# Editing a nanobody against an NAD(P)H oxidoreductase

The nanobody covers a helix near the C-terminus of an NAD(P)H oxidoreductase from Alphaproteobacteria, along with the strands beside it and the glycine-rich tail beyond. Every structure and binding effect described here is computed, not measured.

Target: MRASNRGAMMTPKALILFAHPDEDGSSAGASLLNRIEGEPDIEVRRLYDLYPDFNVDVEVEQAAWEAADVIVLQHPFYWYSSPALLKEYLDVVLEHNWAYGTEGKALAGKSLLTVTTAASREENYRPDGYNKFPVETLLLPFEATANLCSMTYEKPVVVYDADRIELEALTAAGEGYVQTLRHLLARHAGGEGAAQ

Starting nanobody: EVKLVESGGGLVQPGGSLRLSCAASGSISSFDFVGWYRQTPGKQRDLVADINSDGSILYGDSVKGRFTISRDNTKNTVYLQMNSLKPEDTAVYYCYGFVLFTPAYWGQGTQVTVSS

Predicted complex (target, then binder):
């Protein structure tokens, strides 16, 4: 397993952890991933493809986190949270004295971004809506996780009405995904090469 | 359609100061990031400074300690106070506003020239 070298560490990278059980789907999440795959400095890990049996390779995953400056948790919104594998993944990868604790500084200063696709409409996630809470409120455990790991928690991105989203809007969201990752990487690069 | 209009650029001697303003046609509190980039001919735009929605500020390494970014949400205006200016700060300065997953909004730019 190659350790990072100086040249690789000087170029910011993004790691996309895609946790979607339905890999066959033409889901909005898969379409968003298709737009960013192949972009320089972005690594995508499809967790349900890698770990269909929930046996996460902690060392491999920790190395991927260490190599990245921006970590993205991309998942559908299941039962007001994430799919089960993402929870198991975080439980075993974010070890004491690696991610948090007295000696746990591996993630310090990295950005954590959640990209959540919700099947329901945005108005249902309001105090006066069917679900009573904004999705961002229901995702607060990820903010707490980022804080414990000394990460910068980025404002969550929610793609609403994901099963019905129009092609034009989905295409625009994909372009926005690229621009978001480039901007976050630029902030980790101290400003160089960020624009456009 | 949100419009950003910069002002305050000009010619200044090394060691001098300038204050840039960026007026927005809409609410700047709705942006996830708002701030300033600069570009010299033949180079990519570099991030100078920005403010995220929680108020956190980032400065580019070359301007830290000399530049101060601020905003006034009631006037929908972002400011860049530039002190101790150097010839290397000569560039077109662009205001920008950015919502995650959307294209950034850019001003037309204002020229800052630092020369004796």

Numbering is sequential along each chain, without an antibody scheme. Every residue cited above 104 is the target's, and the rest are the binder's. Each mutant is built on and compared with the current lead, initially the starting nanobody.

## F101→R + T102→D

This CDR3 pair is predicted to be a large setback. Binder F101 lies against target V115, V157, A173, G176 and Y177, while T102 only grazes the helix. The mutant cannot be placed reliably on the target. Charge probably suits this hydrophobic patch poorly, though neither edit is tested alone.

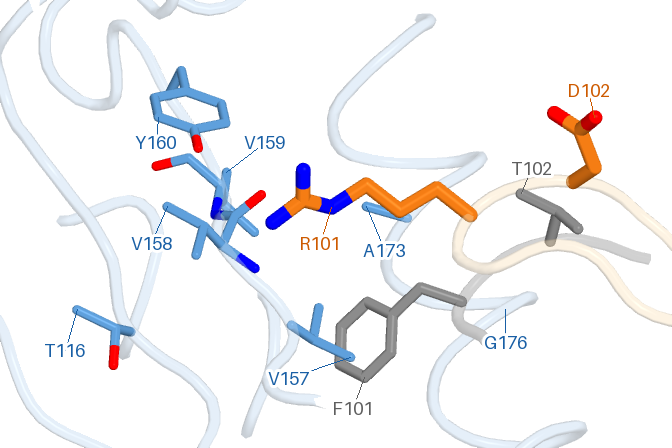
F101→R + T102→D laid onto the earlier pose near target V157, A173 and G176, with old side chains gray, new ones orange and target residues blue. The close-ups each come from a single predicted structure, whose polar contacts are dashed; only those that persist from model to model count as bonds in the text.

## F33→Y + F98→L

Here predicted binding is greatly enhanced, and the mutant becomes the current lead. In CDR1, Y33 keeps the ring's packing against target H183, L184 and R187 and adds a hydrogen bond to E154, presumably through its hydroxyl. In CDR3, L98 holds H183 but gives up Q179 and T180. The new bond is an attractive explanation, but the gain belongs to the pair.

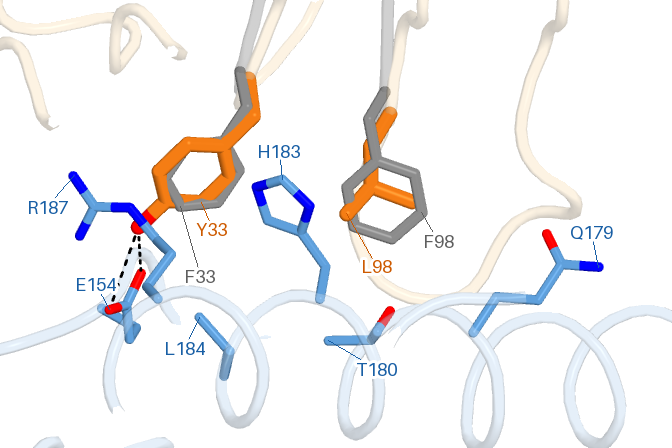
F33→Y + F98→L with target E154, Q179, T180, H183, L184 and R187.

## L58→N + L98→F

This mutant looks like a worse binder than the current lead in the model. F98 regains target Q179 and T180, and N58 in CDR2 still rests on R187, but binder D32 loses its salt bridge to K155. Asparagine may cover the arginine's aliphatic stem less well than leucine does.

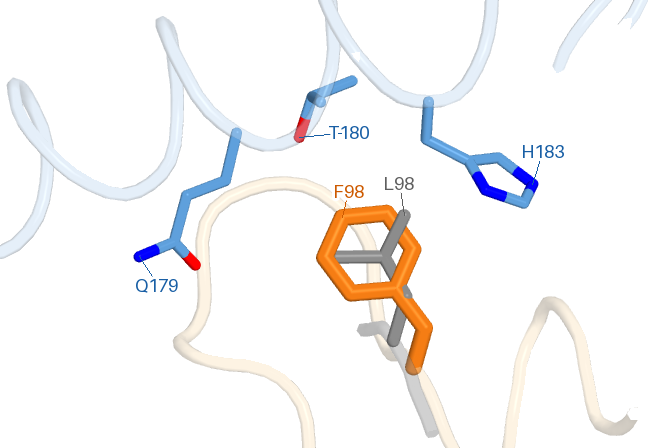
L98→F beside target Q179, T180 and H183.

## Y33→K + Y96→L

The computed outcome is a large loss of binding. Both tyrosines lie against target H183, and without them no dependable arrangement emerges. Losing two rings, or bringing lysine near the positive R187, could be responsible.

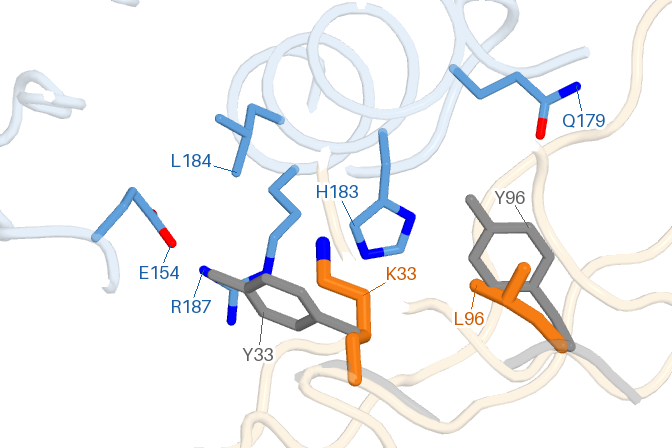
Y33→K + Y96→L laid onto the earlier pose near target E154, H183 and R187.

## P103→T

The prediction for P103→T is a major setback. This CDR3 proline only brushes target A172, G176 and Q179, yet the mutant has no convincing position on the target. Such light contacts do not explain the loss; proline's constrained backbone may shape the loop.

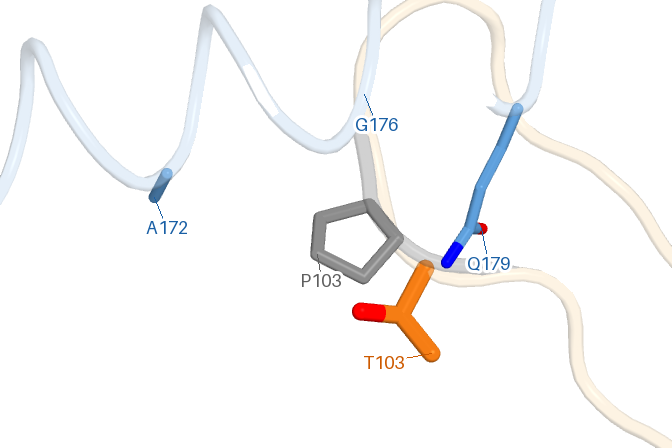
P103→T near target A172, G176 and Q179.

## Y33→W + T102→S

Modelled binding is diminished by this pair. W33 still covers target H183, L184 and R187 but lacks the hydrogen bond to E154, while S102 stays as peripheral as threonine. Binder D50 also loses packing against H183 and R187, so the larger ring may disturb its neighbours.

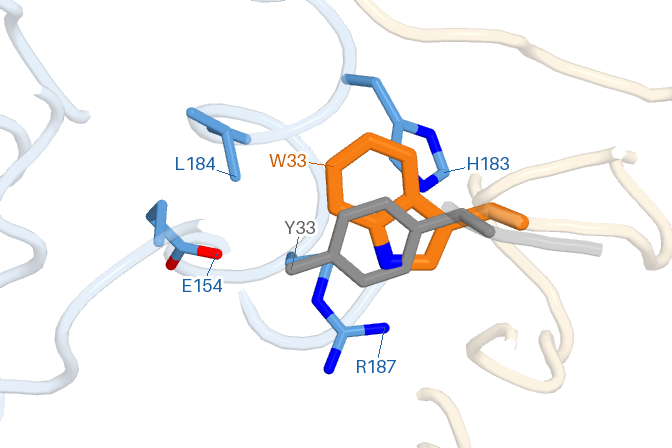
Y33→W with target E154, H183, L184 and R187.

## L58→F + L98→F

This mutant is predicted to be a far better binder and becomes the current lead. Where leucine reaches only target R187, F58 also lies across G190 and G191, whose exposed backbone plausibly suits a flat ring. F98, like leucine, contacts H183, and the backbone of binder T102 gains a hydrogen bond to Q179. The unfavorable L58→N + L98→F mutant differs from this one only at position 58, which points to the ring there.

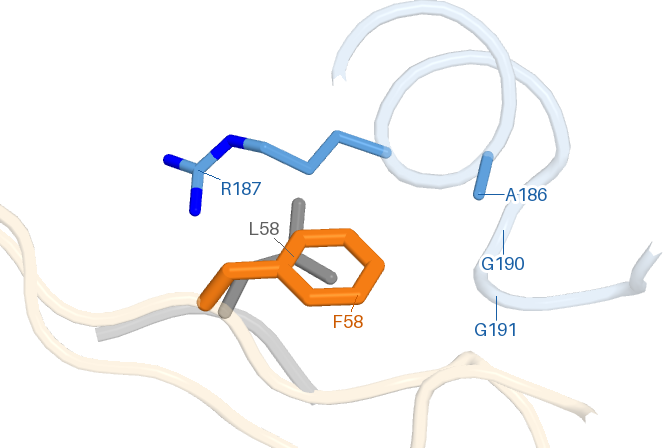
L58→F against target A186, R187, G190 and G191.

## D50→E

The outcome of this conservative CDR2 edit is a steep predicted loss of binding. Glutamate keeps aspartate's hydrogen bond to target H183 and salt bridge to R187. However, binder Y33 trades its packing on L184 and R187 for a hydrogen bond to R187, and Y37 stops packing against H183. The extra methylene seems to crowd a close-fitting cluster.

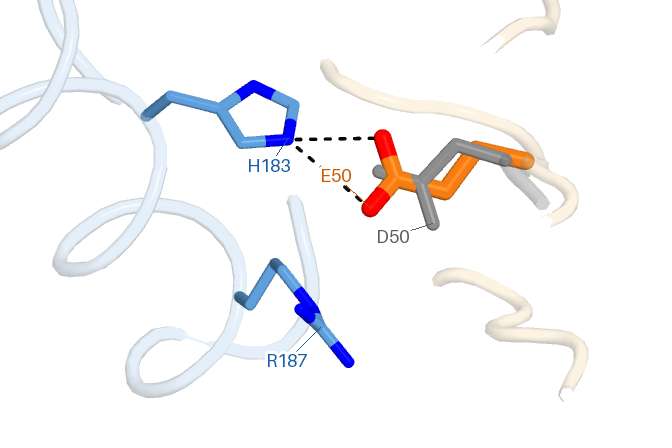
D50→E with target H183 and R187.

## F98→H

F98→H amounts to a predicted setback. Histidine contacts target Q179 and hydrogen bonds to T180, but leaves H183, and the bond from binder T102 to Q179 disappears. The new polar contact apparently does not repay those losses.

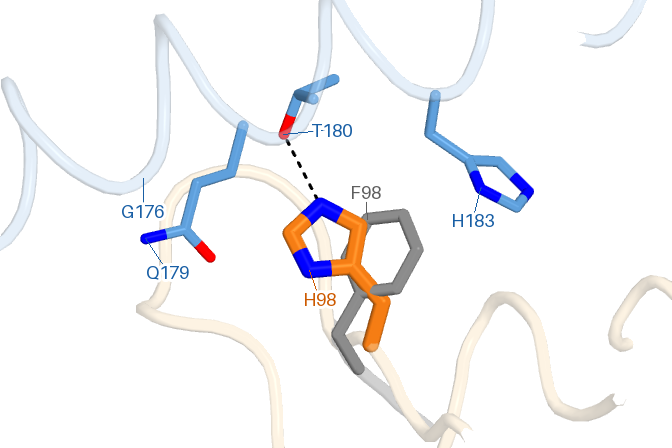
F98→H among target Q179, T180 and H183.

## N52→S + F58→L

Here computed binding is sharply diminished. Leucine keeps target R187 but surrenders both glycines, and S52 in CDR2 loses asparagine's faint contact with E154. The missing ring is the likelier cause, though serine may contribute.

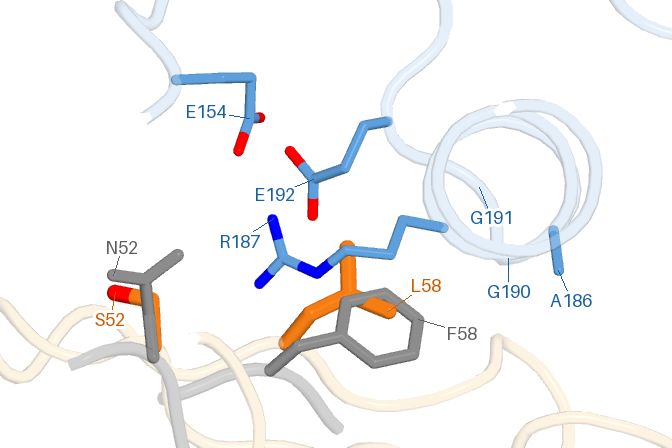
N52→S + F58→L with target E154, R187, G190 and G191.

## Y96→N + F101→Y

The model makes this mutant a worse binder than the current lead. N96 loses tyrosine's packing and hydrogen bond with target H183. Y101 stays in the hydrophobic patch, gaining L113 and losing G176, while the backbones of binder T102 and A104 release Q179. Uncovering H183 or burying a hydroxyl could each be costly.

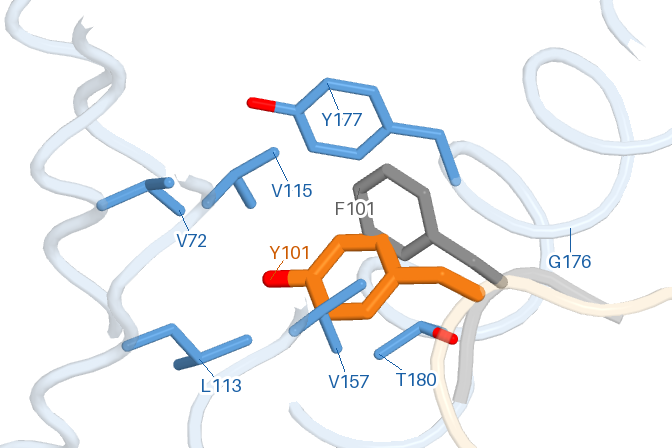
F101→Y among target L113, V115, V157, Y177 and T180.

## P103→S

The result is a large loss of predicted binding. Proline merely skims target Q179, and serine makes no lasting contact. Binder T102 and A104 both lose their backbone bonds to Q179, consistent with proline positioning its neighbours.

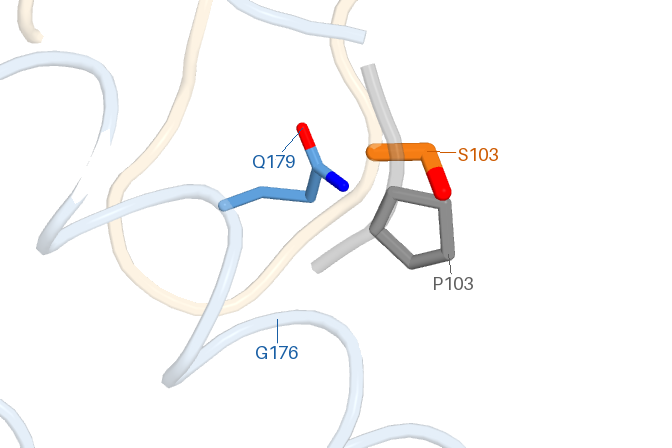
P103→S near target G176 and Q179.

## F58→Q

F58→Q is a severe setback in the model. Glutamine still lies against target R187 and even hydrogen bonds to its backbone, but leaves G190 and G191. This single edit supports the idea that covering the glycines matters more than adding a polar bond.

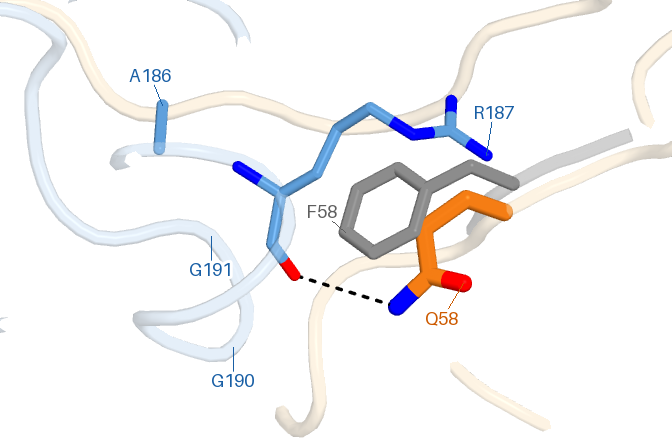
F58→Q beside target R187, G190 and G191.

## P103→Y

Binding is expected to be much diminished by this edit. Tyrosine gets no more hold on target Q179 than proline does, binder T102 loses its bond there, and L100 comes off K155. Bulk seems no substitute for proline's geometry.

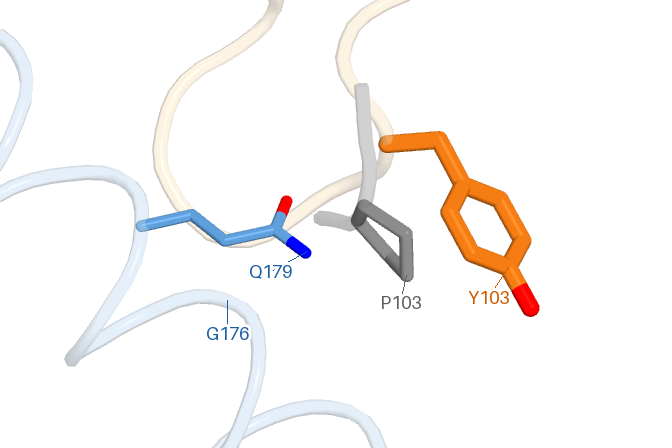
P103→Y near target G176 and Q179.

## F101→L

The F101→L mutant looks like a better binder in the prediction and becomes the current lead. Leucine drops target G176 but keeps V115, V157, Y177 and T180, including the backbone bond to T180. Elsewhere, binder D50 gains packing with H183, F98 with T180 and P103 with A172. A smaller hydrophobe may let the surrounding interface settle closer.

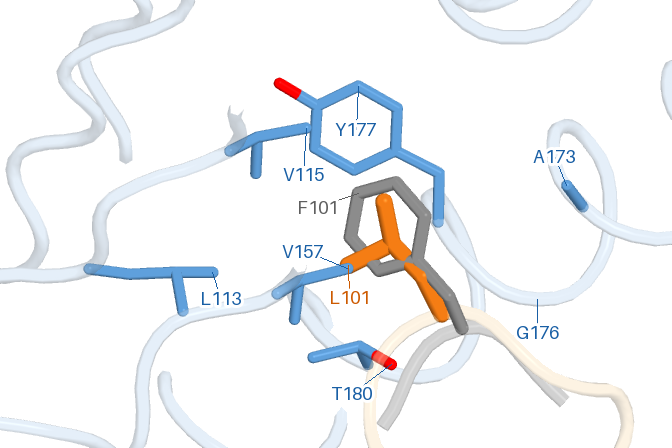
F101→L among target V115, V157, G176, Y177 and T180.

## F58→Y + A104→L

The modelled outcome is a large loss of binding. Y58 retains target R187 but loses both glycines, perhaps because its hydroxyl does not fit. In CDR3, L104 keeps alanine's packing and backbone bond with Q179, although neighbouring P103 leaves A172. Either edit could be to blame.

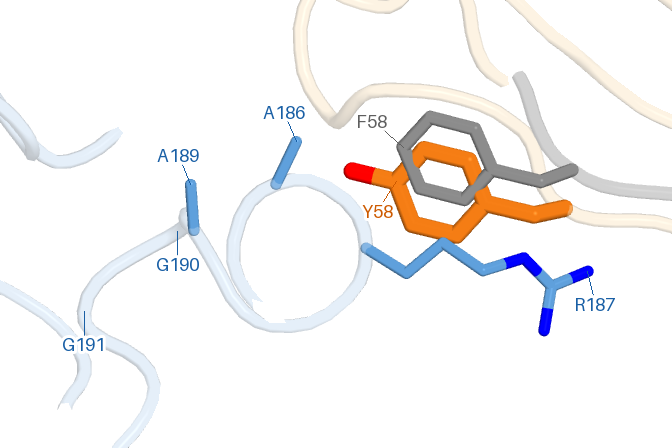
F58→Y beside target R187, G190 and G191.

## F33→Y + L58→F + F101→L

The best design overall carries these edits, with position 98 back at phenylalanine. Its interface is confidently modelled, and it is predicted to bind far better than the start.

Final nanobody: EVKLVESGGGLVQPGGSLRLSCAASGSISSFDYVGWYRQTPGKQRDLVADINSDGSIFYGDSVKGRFTISRDNTKNTVYLQMNSLKPEDTAVYYCYGFVLLTPAYWGQGTQVTVSS

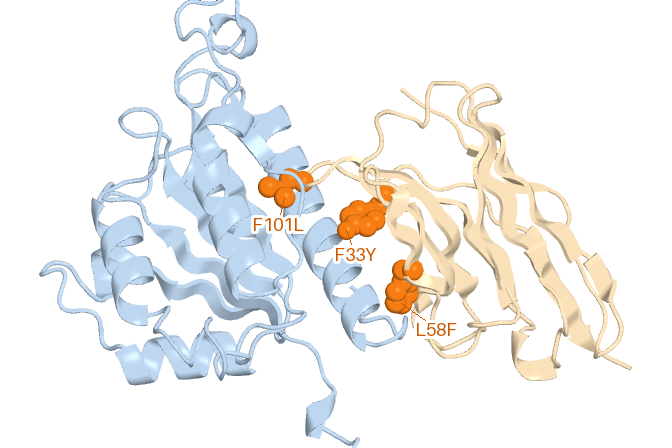
The final complex, with the target pale blue, the binder pale orange and the side chains that differ from the start as orange spheres.

The predictions favor a binder that surrounds target H183 with aromatic rings, here Y33, Y37, Y96 and F98, with tyrosine at 33 also reaching E154. They favor a short aspartate at 50 bridging H183 and R187, and phenylalanine at 58 spanning R187 and the tail glycines. In CDR3 they prefer leucine at 101 for the patch around V115, V157 and Y177, and proline at 103, probably to present the loop backbone to Q179.

They argue against lengthening the acid at 50, replacing P103, or making 58 or 98 polar, even for an extra hydrogen bond. Charge at 101 and 102 and removal of the ring at 96 also look unfavorable, though that evidence comes only from paired edits.